# Refining a minibinder against NEURL4

The target is human Neuralized-like protein 4 (NEURL4).

Target sequence: TLEFLENHGKNILLSNGNRTATRVASYNQGIVVINQPLVPQLLVQVRIDFLNRQWTSSLVLGVITCAPERLNFPASACALKRAAWLLRGRGVFHNGLKICEKFGPNLDTCPEGTILGLRLDSSGGLHLHVNGVDQGVAVPDVPQPCHALVDLYGQCEQVTIVNP

Starting binder sequence: SKYRVTIEVEGDPEALKRVALMIRWIAEKLGLKVEIEVKDGKLRITIEGLSEELAKELAEYLKLLAENWGLKVEVKIEES

Predicted complex (target, then binder):
């Protein structure tokens, strides 16, 4: 069963059998990681439950390629300098370097109810899905094993794991 | 002023191929011109036309990328 790991950002409260993550303070310290690594047949999907539009930036979505159980998380995912491939706004970031200016929709404008999905294809390419629609390959060759990561940053205050 | 980053990597041939493809992909996404060649059993990759700040960031990134795939790497930044 897909769940968020107990090792998470300091401002996160897990509920609903560890399938719902809520950021209960501030605007950061909201990193959560999915407990199972991605494999080609696995589409990890999360729904944006609550947003606070007073912030201009929203959630970051992506993968980490290191073991997540004992990782010390920084205040935000974009401060990860190793083993991270991230989607933020319309940009793609690897280990803190923006490697693509414009991919898919702008995550900062996704409304409540949006279902965001991540999966690997057979070549190791990372795909973003938005409301069931494949946005294409964000990253062509992600090292495995890797785990899906969500940073409940800024606007994003709650997400829930949902599967087809 | 413009800067150039050169990396030389050696190690497992399959890892070298994957690193070269990844770097070419990244360079294309960033609009950067990349030259890749094989010499003396090493893969040499040169990226030109960089600001000093981007050259420093890219050099550190490329070093970590290669090391994460188990490759031995040397990186040089030059004003060009």
């Amino acid at each position: 069963t897909l769940e968020f790991l107990e090792n998470h950002g300091k401002n996160i409260l897990l509920s609903n059998g560890n399938r719902t993550a809520t950021r209960v303070a501030s605007y950061n310290q909201g990193i959560v990681v999915i407990n199972q690594p991605l494999v080609p047949q696995l589409l990890v999907q999360v729904r944006i439950d609550f947003l606070n539009r007073q912030w201009t930036s929203s959630l970051v979505l992506g993968v980490i390629t290191c073991a997540p159980e004992r990782l010390n998380f920084p205040a935000s995912a974009c401060a990860l300098k190793r083993a991270a491939w991230l989607l933020r706004g319309r940009g793609v970031f690897h280990n803190g370097l923006k490697i693509c200016e414009k991919f898919g929709p702008n995550l900062d404008t996704c409304p409540e109810g949006t279902i965001l999905g991540l999966r690997l294809d057979s070549s190791g390419g990372l795909h973003l899905h938005v409301n069931g629609v494949d946005q294409g390959v964000a990253v062509p060759d992600v090292p495995q094993p890797c785990h899906a990561l969500v940073d409940l940053y800024g606007q994003c205050e709650q997400v829930t794991i949902v599967n087809p | 002023s413009k800067y150039r980053v050169t990396i030389e990597v050696e190690g497992d041939p399959e890892a070298l191929k994957r690193v070269a493809l990844m770097i070419r992909w990244i360079a294309e996404k960033l609009g950067l011109k990349v030259e890749i060649e094989v010499k003396d059993g090493k893969l040499r990759i040169t990226i030109e036309g960089l600001s000093e700040e981007l050259a420093k960031e890219l050099a550190e990134y490329l070093k970590l990328l290669a090391e994460n795939w188990g490759l031995k790497v040397e990186v040089k930044i030059e004003e060009s």

All structures and effects described here come from computation, not from experiment.

## Mutant 1

Swap in N to E at position 68 and the design ends up a far stronger predicted binder. The starting design has no reliable placement on the target. Now E68, on the binder's second helix, hydrogen bonds to the target's H94, N95 and A83 backbone. The longer, acidic side chain plausibly supplies an anchor, and this mutant becomes the current lead.

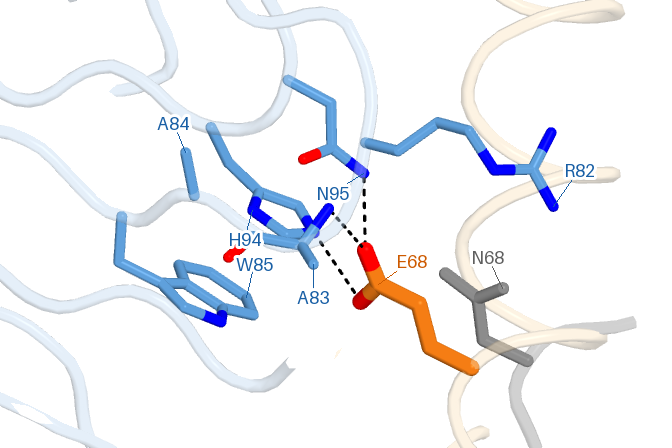
N to E at position 68, with the old side chain gray, the new one orange and target residues, including A83, H94 and N95, blue. Throughout, dashed lines are the polar contacts of just the one model drawn; some don't hold up in repeat predictions, and the text doesn't count them.

## Mutant 2

Introduced into the current lead, M to W at position 22 and E to D at position 68 produce a predicted gain in binding. On the first helix, M22 lay against target W85, P140 and D141, whereas the broader tryptophan covers H94, I99, V139 and P140. D68 trades the earlier hydrogen bonds for a salt bridge with target R82, and binder W69 leaves target P143. Both substitutions are kept, though neither can be credited alone.

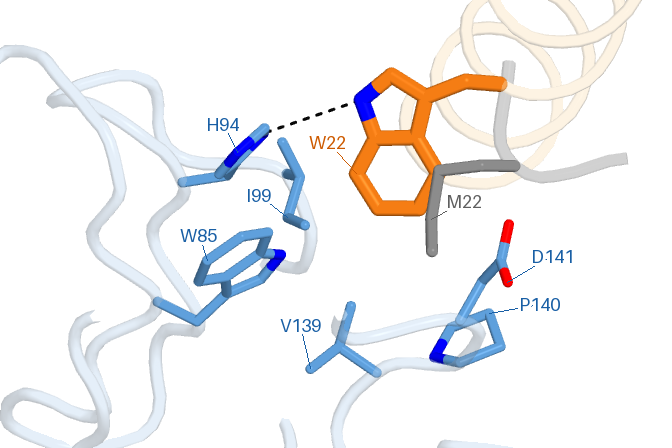
M to W at position 22, with target W85, H94, I99 and P140.

## Mutant 3

The modeled complex suggests that W to M at position 22 and W to F at position 69 greatly loosen binding versus the current lead. The binder loses its defined placement, and with it the nonpolar contacts of W22. W69 had no stable target contact, so its part is unclear. The lead stands.

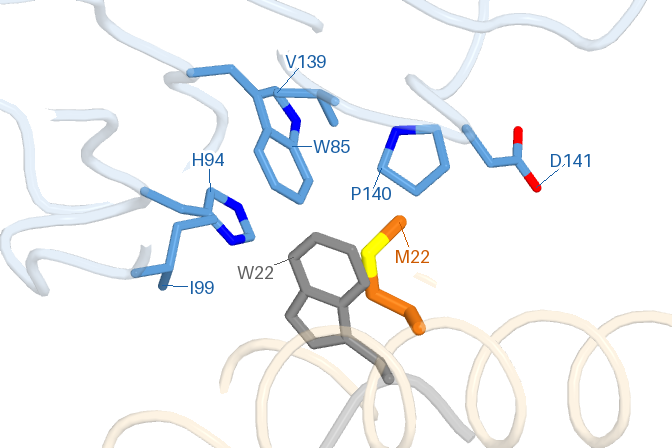
W to M at position 22, with target W85, H94, I99 and P140.

## Mutant 4

The variant with L to R at position 21 and W to M at position 22 should bind about as well as the current lead. Position 21 makes no lasting contact either way, and M22 returns to target W85, P140 and D141. The binder shifts, bringing its L65 against target H94, its W69 against D141 and its E67 into a salt bridge with R82. These gains may offset the smaller side chain. Neither substitution is kept.

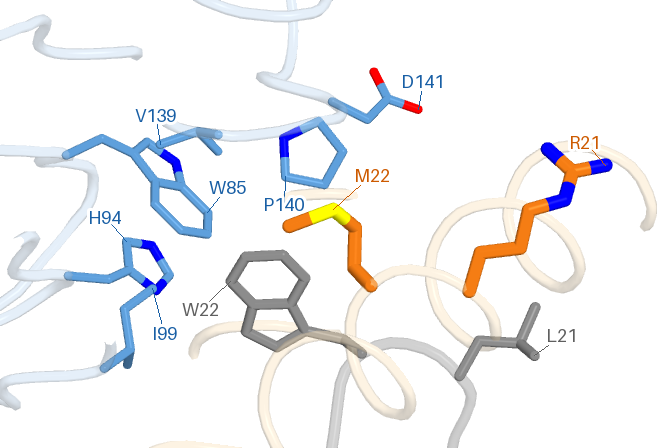
W to M at position 22 and L to R at position 21, with target W85, P140 and D141.

## Mutant 5

Swap in R to Y at position 18 and the design ends up a weaker predicted binder than the current lead. R18, on the first helix, hydrogen bonded to the backbone of target D141. With tyrosine there is no dependable model of the complex to explain the loss, and arginine stays.

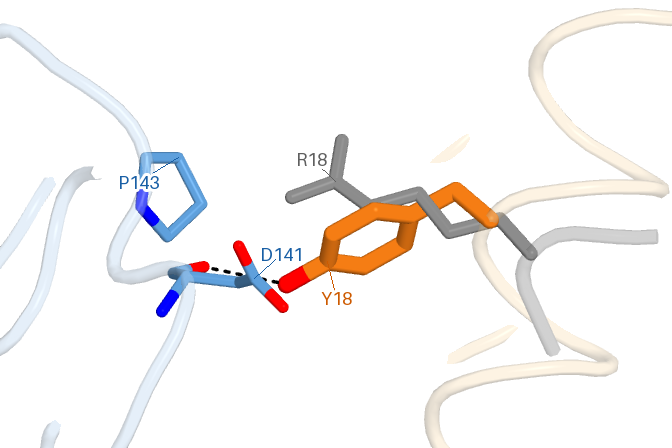
R to Y at position 18, with target D141 and P143.

## Mutant 6

Introduced into the current lead, R to Y at position 18, W to L at position 22 and L to M at position 58 produce a computed gain in binding. Y18 keeps the hydrogen bond to the target's D141 backbone and also rests against D141 and P143. L22 settles on target W85, and M58 presses against target L97, which leucine only grazed. Since tyrosine alone fared worse, its value seems to depend on its companions. All three carry forward.

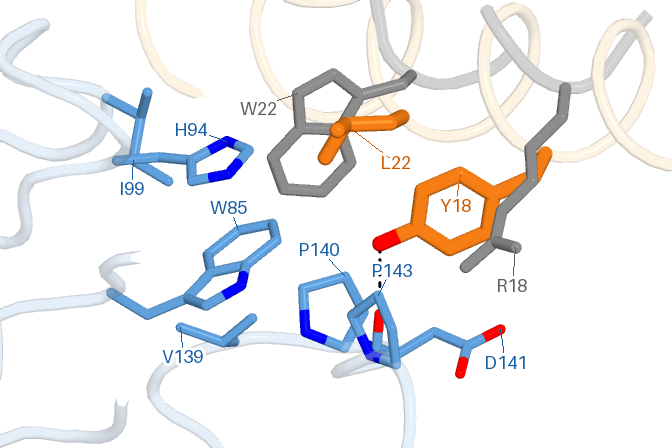
W to L at position 22 and R to Y at position 18, with target W85, D141 and P143.

## Mutant 7

The modeled complex suggests that Y to R at position 18 and M to L at position 58 sharply loosen binding versus the current lead. R18 forms a salt bridge with target D141 and still meets P143, but the backbone hydrogen bond is gone, and L58 hardly reaches target L97. The charge pair apparently cannot replace what is lost, so the lead is unchanged.

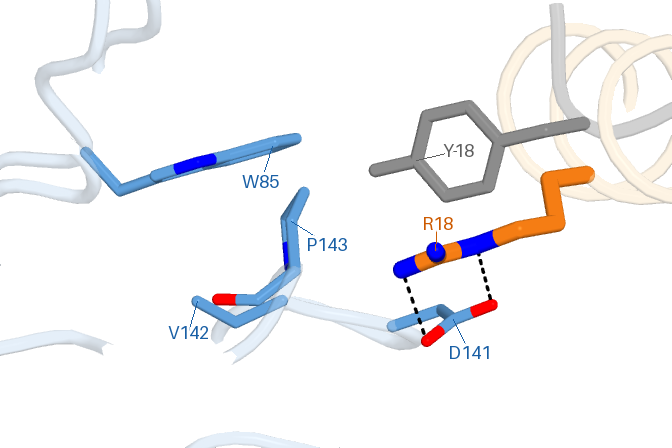
Y to R at position 18, with target D141 and P143.

## Mutant 8

The variant with L to R at position 21, L to M at position 30 and L to E at position 64 should bind less tightly than the current lead. R21 gains a salt bridge with target D141, M30 lies on target I99 as leucine did, and E64 newly brushes target K81. These contacts do not explain the loss. The mutant is dropped.

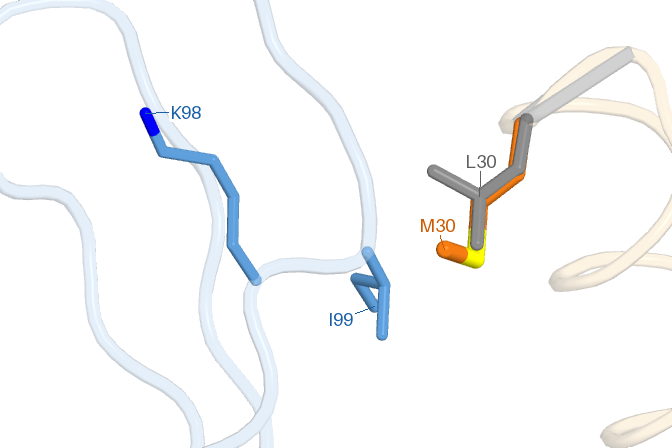
L to M at position 30, with target K98 and I99.

## Mutant 9

Swap in L to R at position 21 and W to Y at position 69, and predicted binding ends up slightly weaker than the current lead's. R21 again pairs with target D141. In the lead, W69 rests on target P143, which the smaller tyrosine only skims. Aromatic rings sit well against proline, so the reduced contact may outweigh the salt bridge. The lead holds.

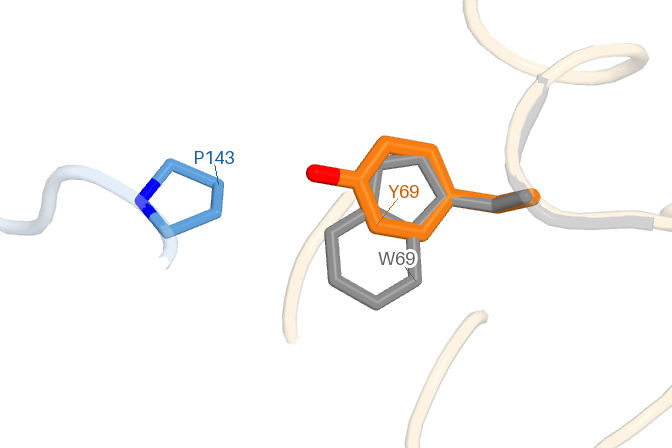
W to Y at position 69, with target P143.

## Mutant 10

Introduced into the current lead, W to V at position 25 and L to H at position 65 produce a large predicted loss in binding. W25 covered target I99 and P140, while L65 lightly touched H94, and the mutant finds no reliable placement. Valine may be too small for that nonpolar patch, or histidine too polar for its surroundings. Both are discarded.

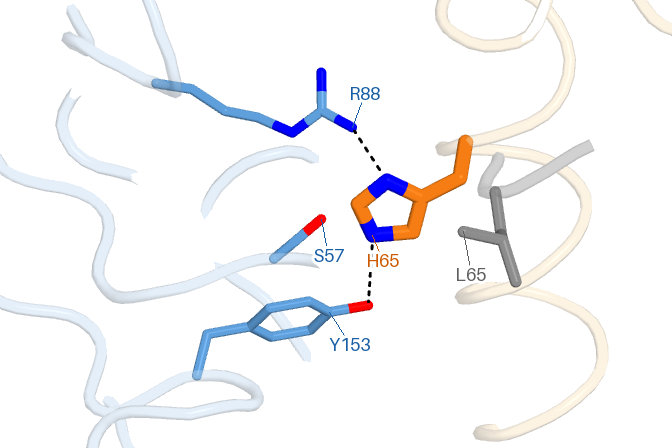
L to H at position 65, with the old binder overlaid on the new pose and target S57, R88 and Y153 drawn.

## Mutant 11

The modeled complex suggests that E to R at position 14, L to R at position 21, L to M at position 30 and D to E at position 68 tighten binding versus the current lead. Position 14 has no steady partner, R21 bridges to target D141, and M30 stays on target I99. E68 gives up the salt bridge with target R82 but lies along R82 and A83, hydrogen bonding to N95 and the A83 backbone. Binder E57 also meets target L97. Glutamate's extra reach may help, though it is not tested alone here. All four enter the lead.

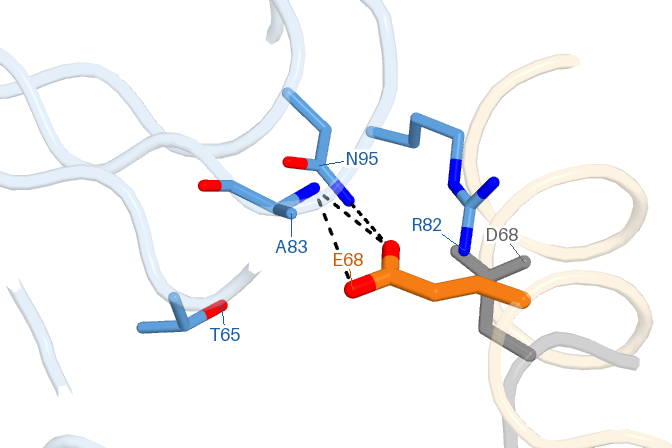
D to E at position 68, with target R82, A83 and N95.

## Mutant 12

The variant with R to E at position 14 and L to M at position 54 should bind about as well as the current lead. Position 14 remains unengaged, and M54 only grazes target L97, as leucine did. Binder W25 picks up target V139 without evident benefit, and the lead stays.

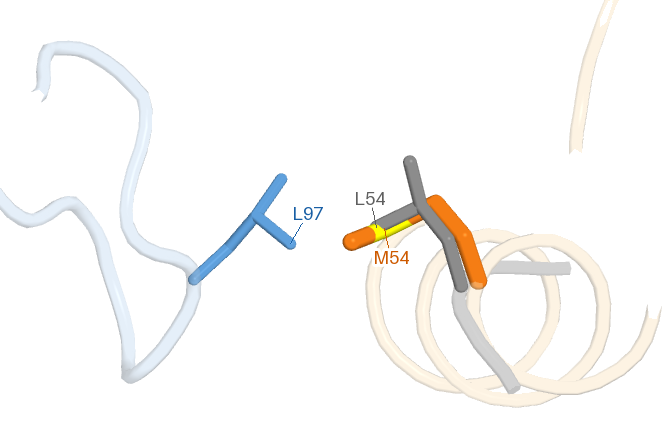
L to M at position 54, with target L97.

## Mutant 13

Swap in V to L at position 34, I to L at position 47 and K to E at position 63, and the design ends up a stronger predicted binder than the current lead. Positions 34 and 47 lie in strands and 63 in the second helix, and none steadily touches the target before or after. Yet binder W25 gains target W85, and binder K29 gains I99. The effect is presumably indirect, perhaps through a small adjustment of the helices. This mutant takes the lead.

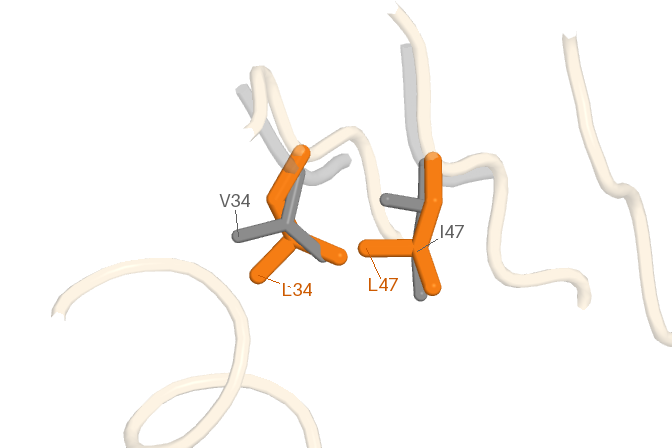
V to L at position 34 and I to L at position 47, with no target residue close enough to draw.

## Mutant 14

Introduced into the current lead, G to R at position 31, L to I at position 32 and E to V at position 79 produce no net change in predicted binding. Positions 31 and 32 occupy a loop and 79 the last strand, all without stable target contacts. Binder W25 adds target V139, but nothing carries forward.

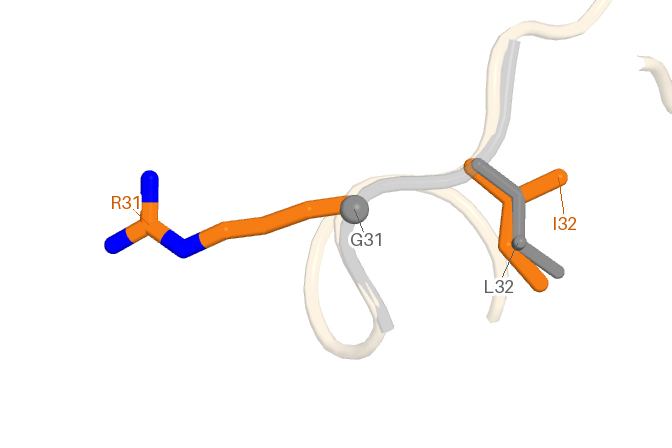
G to R at position 31 and L to I at position 32, with no target residue nearby.

## Mutant 15

The modeled complex suggests that R to E at position 14 leaves binding much like the current lead's. Neither side chain engages the target, which probably explains why reversing the charge matters little. Elsewhere, binder E67 gains a salt bridge with target R82, while E68 loses its hold on target A83. The lead is retained.

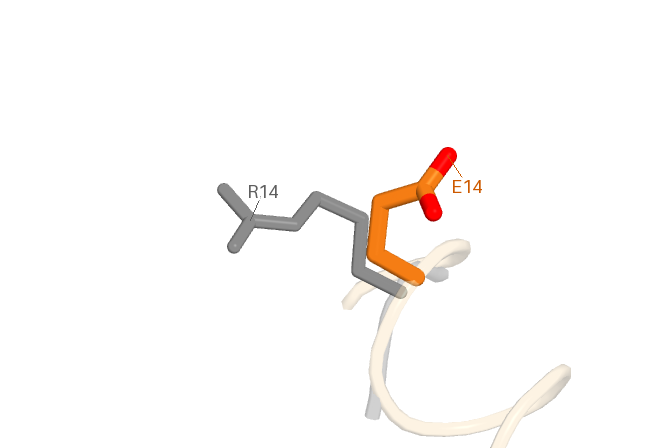
R to E at position 14, with no target residue in range.

## Mutant 16

The variant with I to V at position 26 should bind about as well as the current lead. Although smaller, valine still reaches target I99 from the first helix, and binder M30 gains target L97. Either branched nonpolar side chain seems adequate, and isoleucine stays.

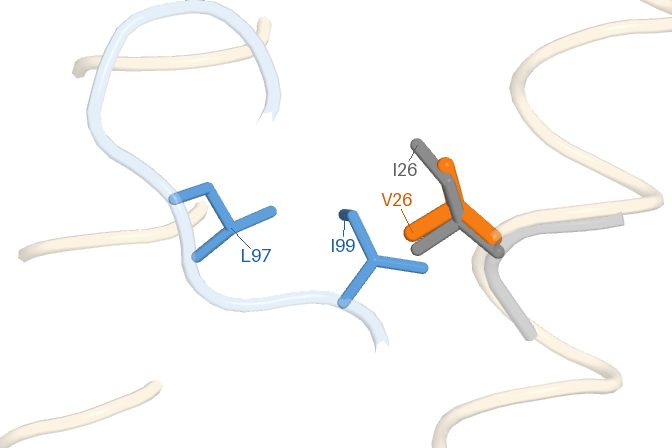
I to V at position 26, with target L97 and I99.

## Mutant 17

Swap in R to E at position 14 and E to L at position 79, and predicted binding ends up slightly stronger than the current lead's. The position 14 substitution was neutral alone, which points tentatively to L79. Neither position has a steady target partner, so contacts do not explain the gain. Both are kept.

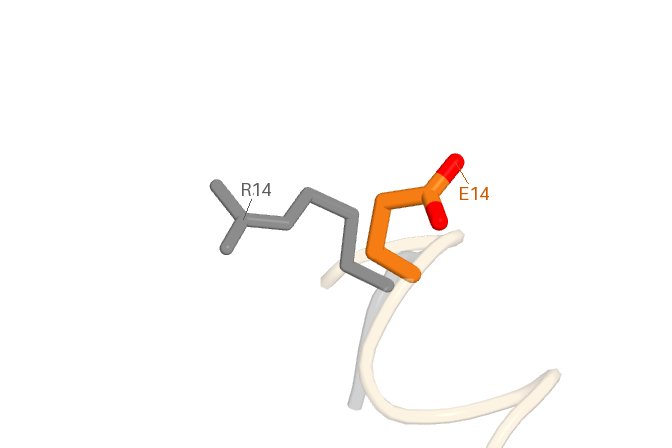
R to E at position 14, with no target residue near enough to show.

## What NEURL4 wants from a binder

Mutant 17 is the best design overall, with a confidently modeled interface and far stronger predicted binding than the start.

Final binder sequence: SKYRVTIEVEGDPEALKYVARLIRWIAEKMGLKLEIEVKDGKLRITLEGLSEELAKEMAEYLELLAEEWGLKVEVKIELS

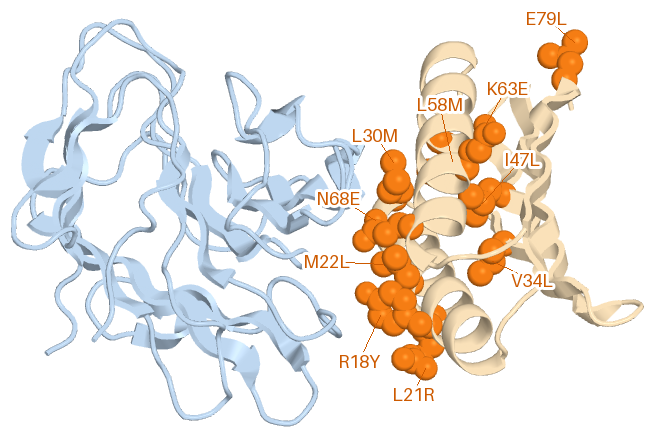
The final complex, with the target pale blue, the binder pale orange and side chains that differ from the start as orange spheres.

The predictions favor two helices that cover the target's nonpolar W85, L97, I99, P140 and P143. On the binder's first helix, that means a large aromatic at position 25, leucine at 22 and aliphatic side chains at 26 and 30, with K29 also lying on target I99. On the second, E57, M58 and Y61 gather around target L97, Y61 hydrogen bonds to target H94, and W69 rests on target P143.

They also favor polar anchors. The clearest is an acid at binder position 68, with glutamate reaching the target's N95 and A83 backbone. Target D141 takes a salt bridge from binder R21 and a backbone hydrogen bond from Y18, a tyrosine favored alongside L22 and M58 but not alone.

The predictions caution against shrinking binder W25 or W69, reverting Y18 and M58 together, or making L64 or L65 polar, though each was tested only in combination. An added salt bridge does not guarantee a predicted gain, while substitutions away from the interface can still bring one.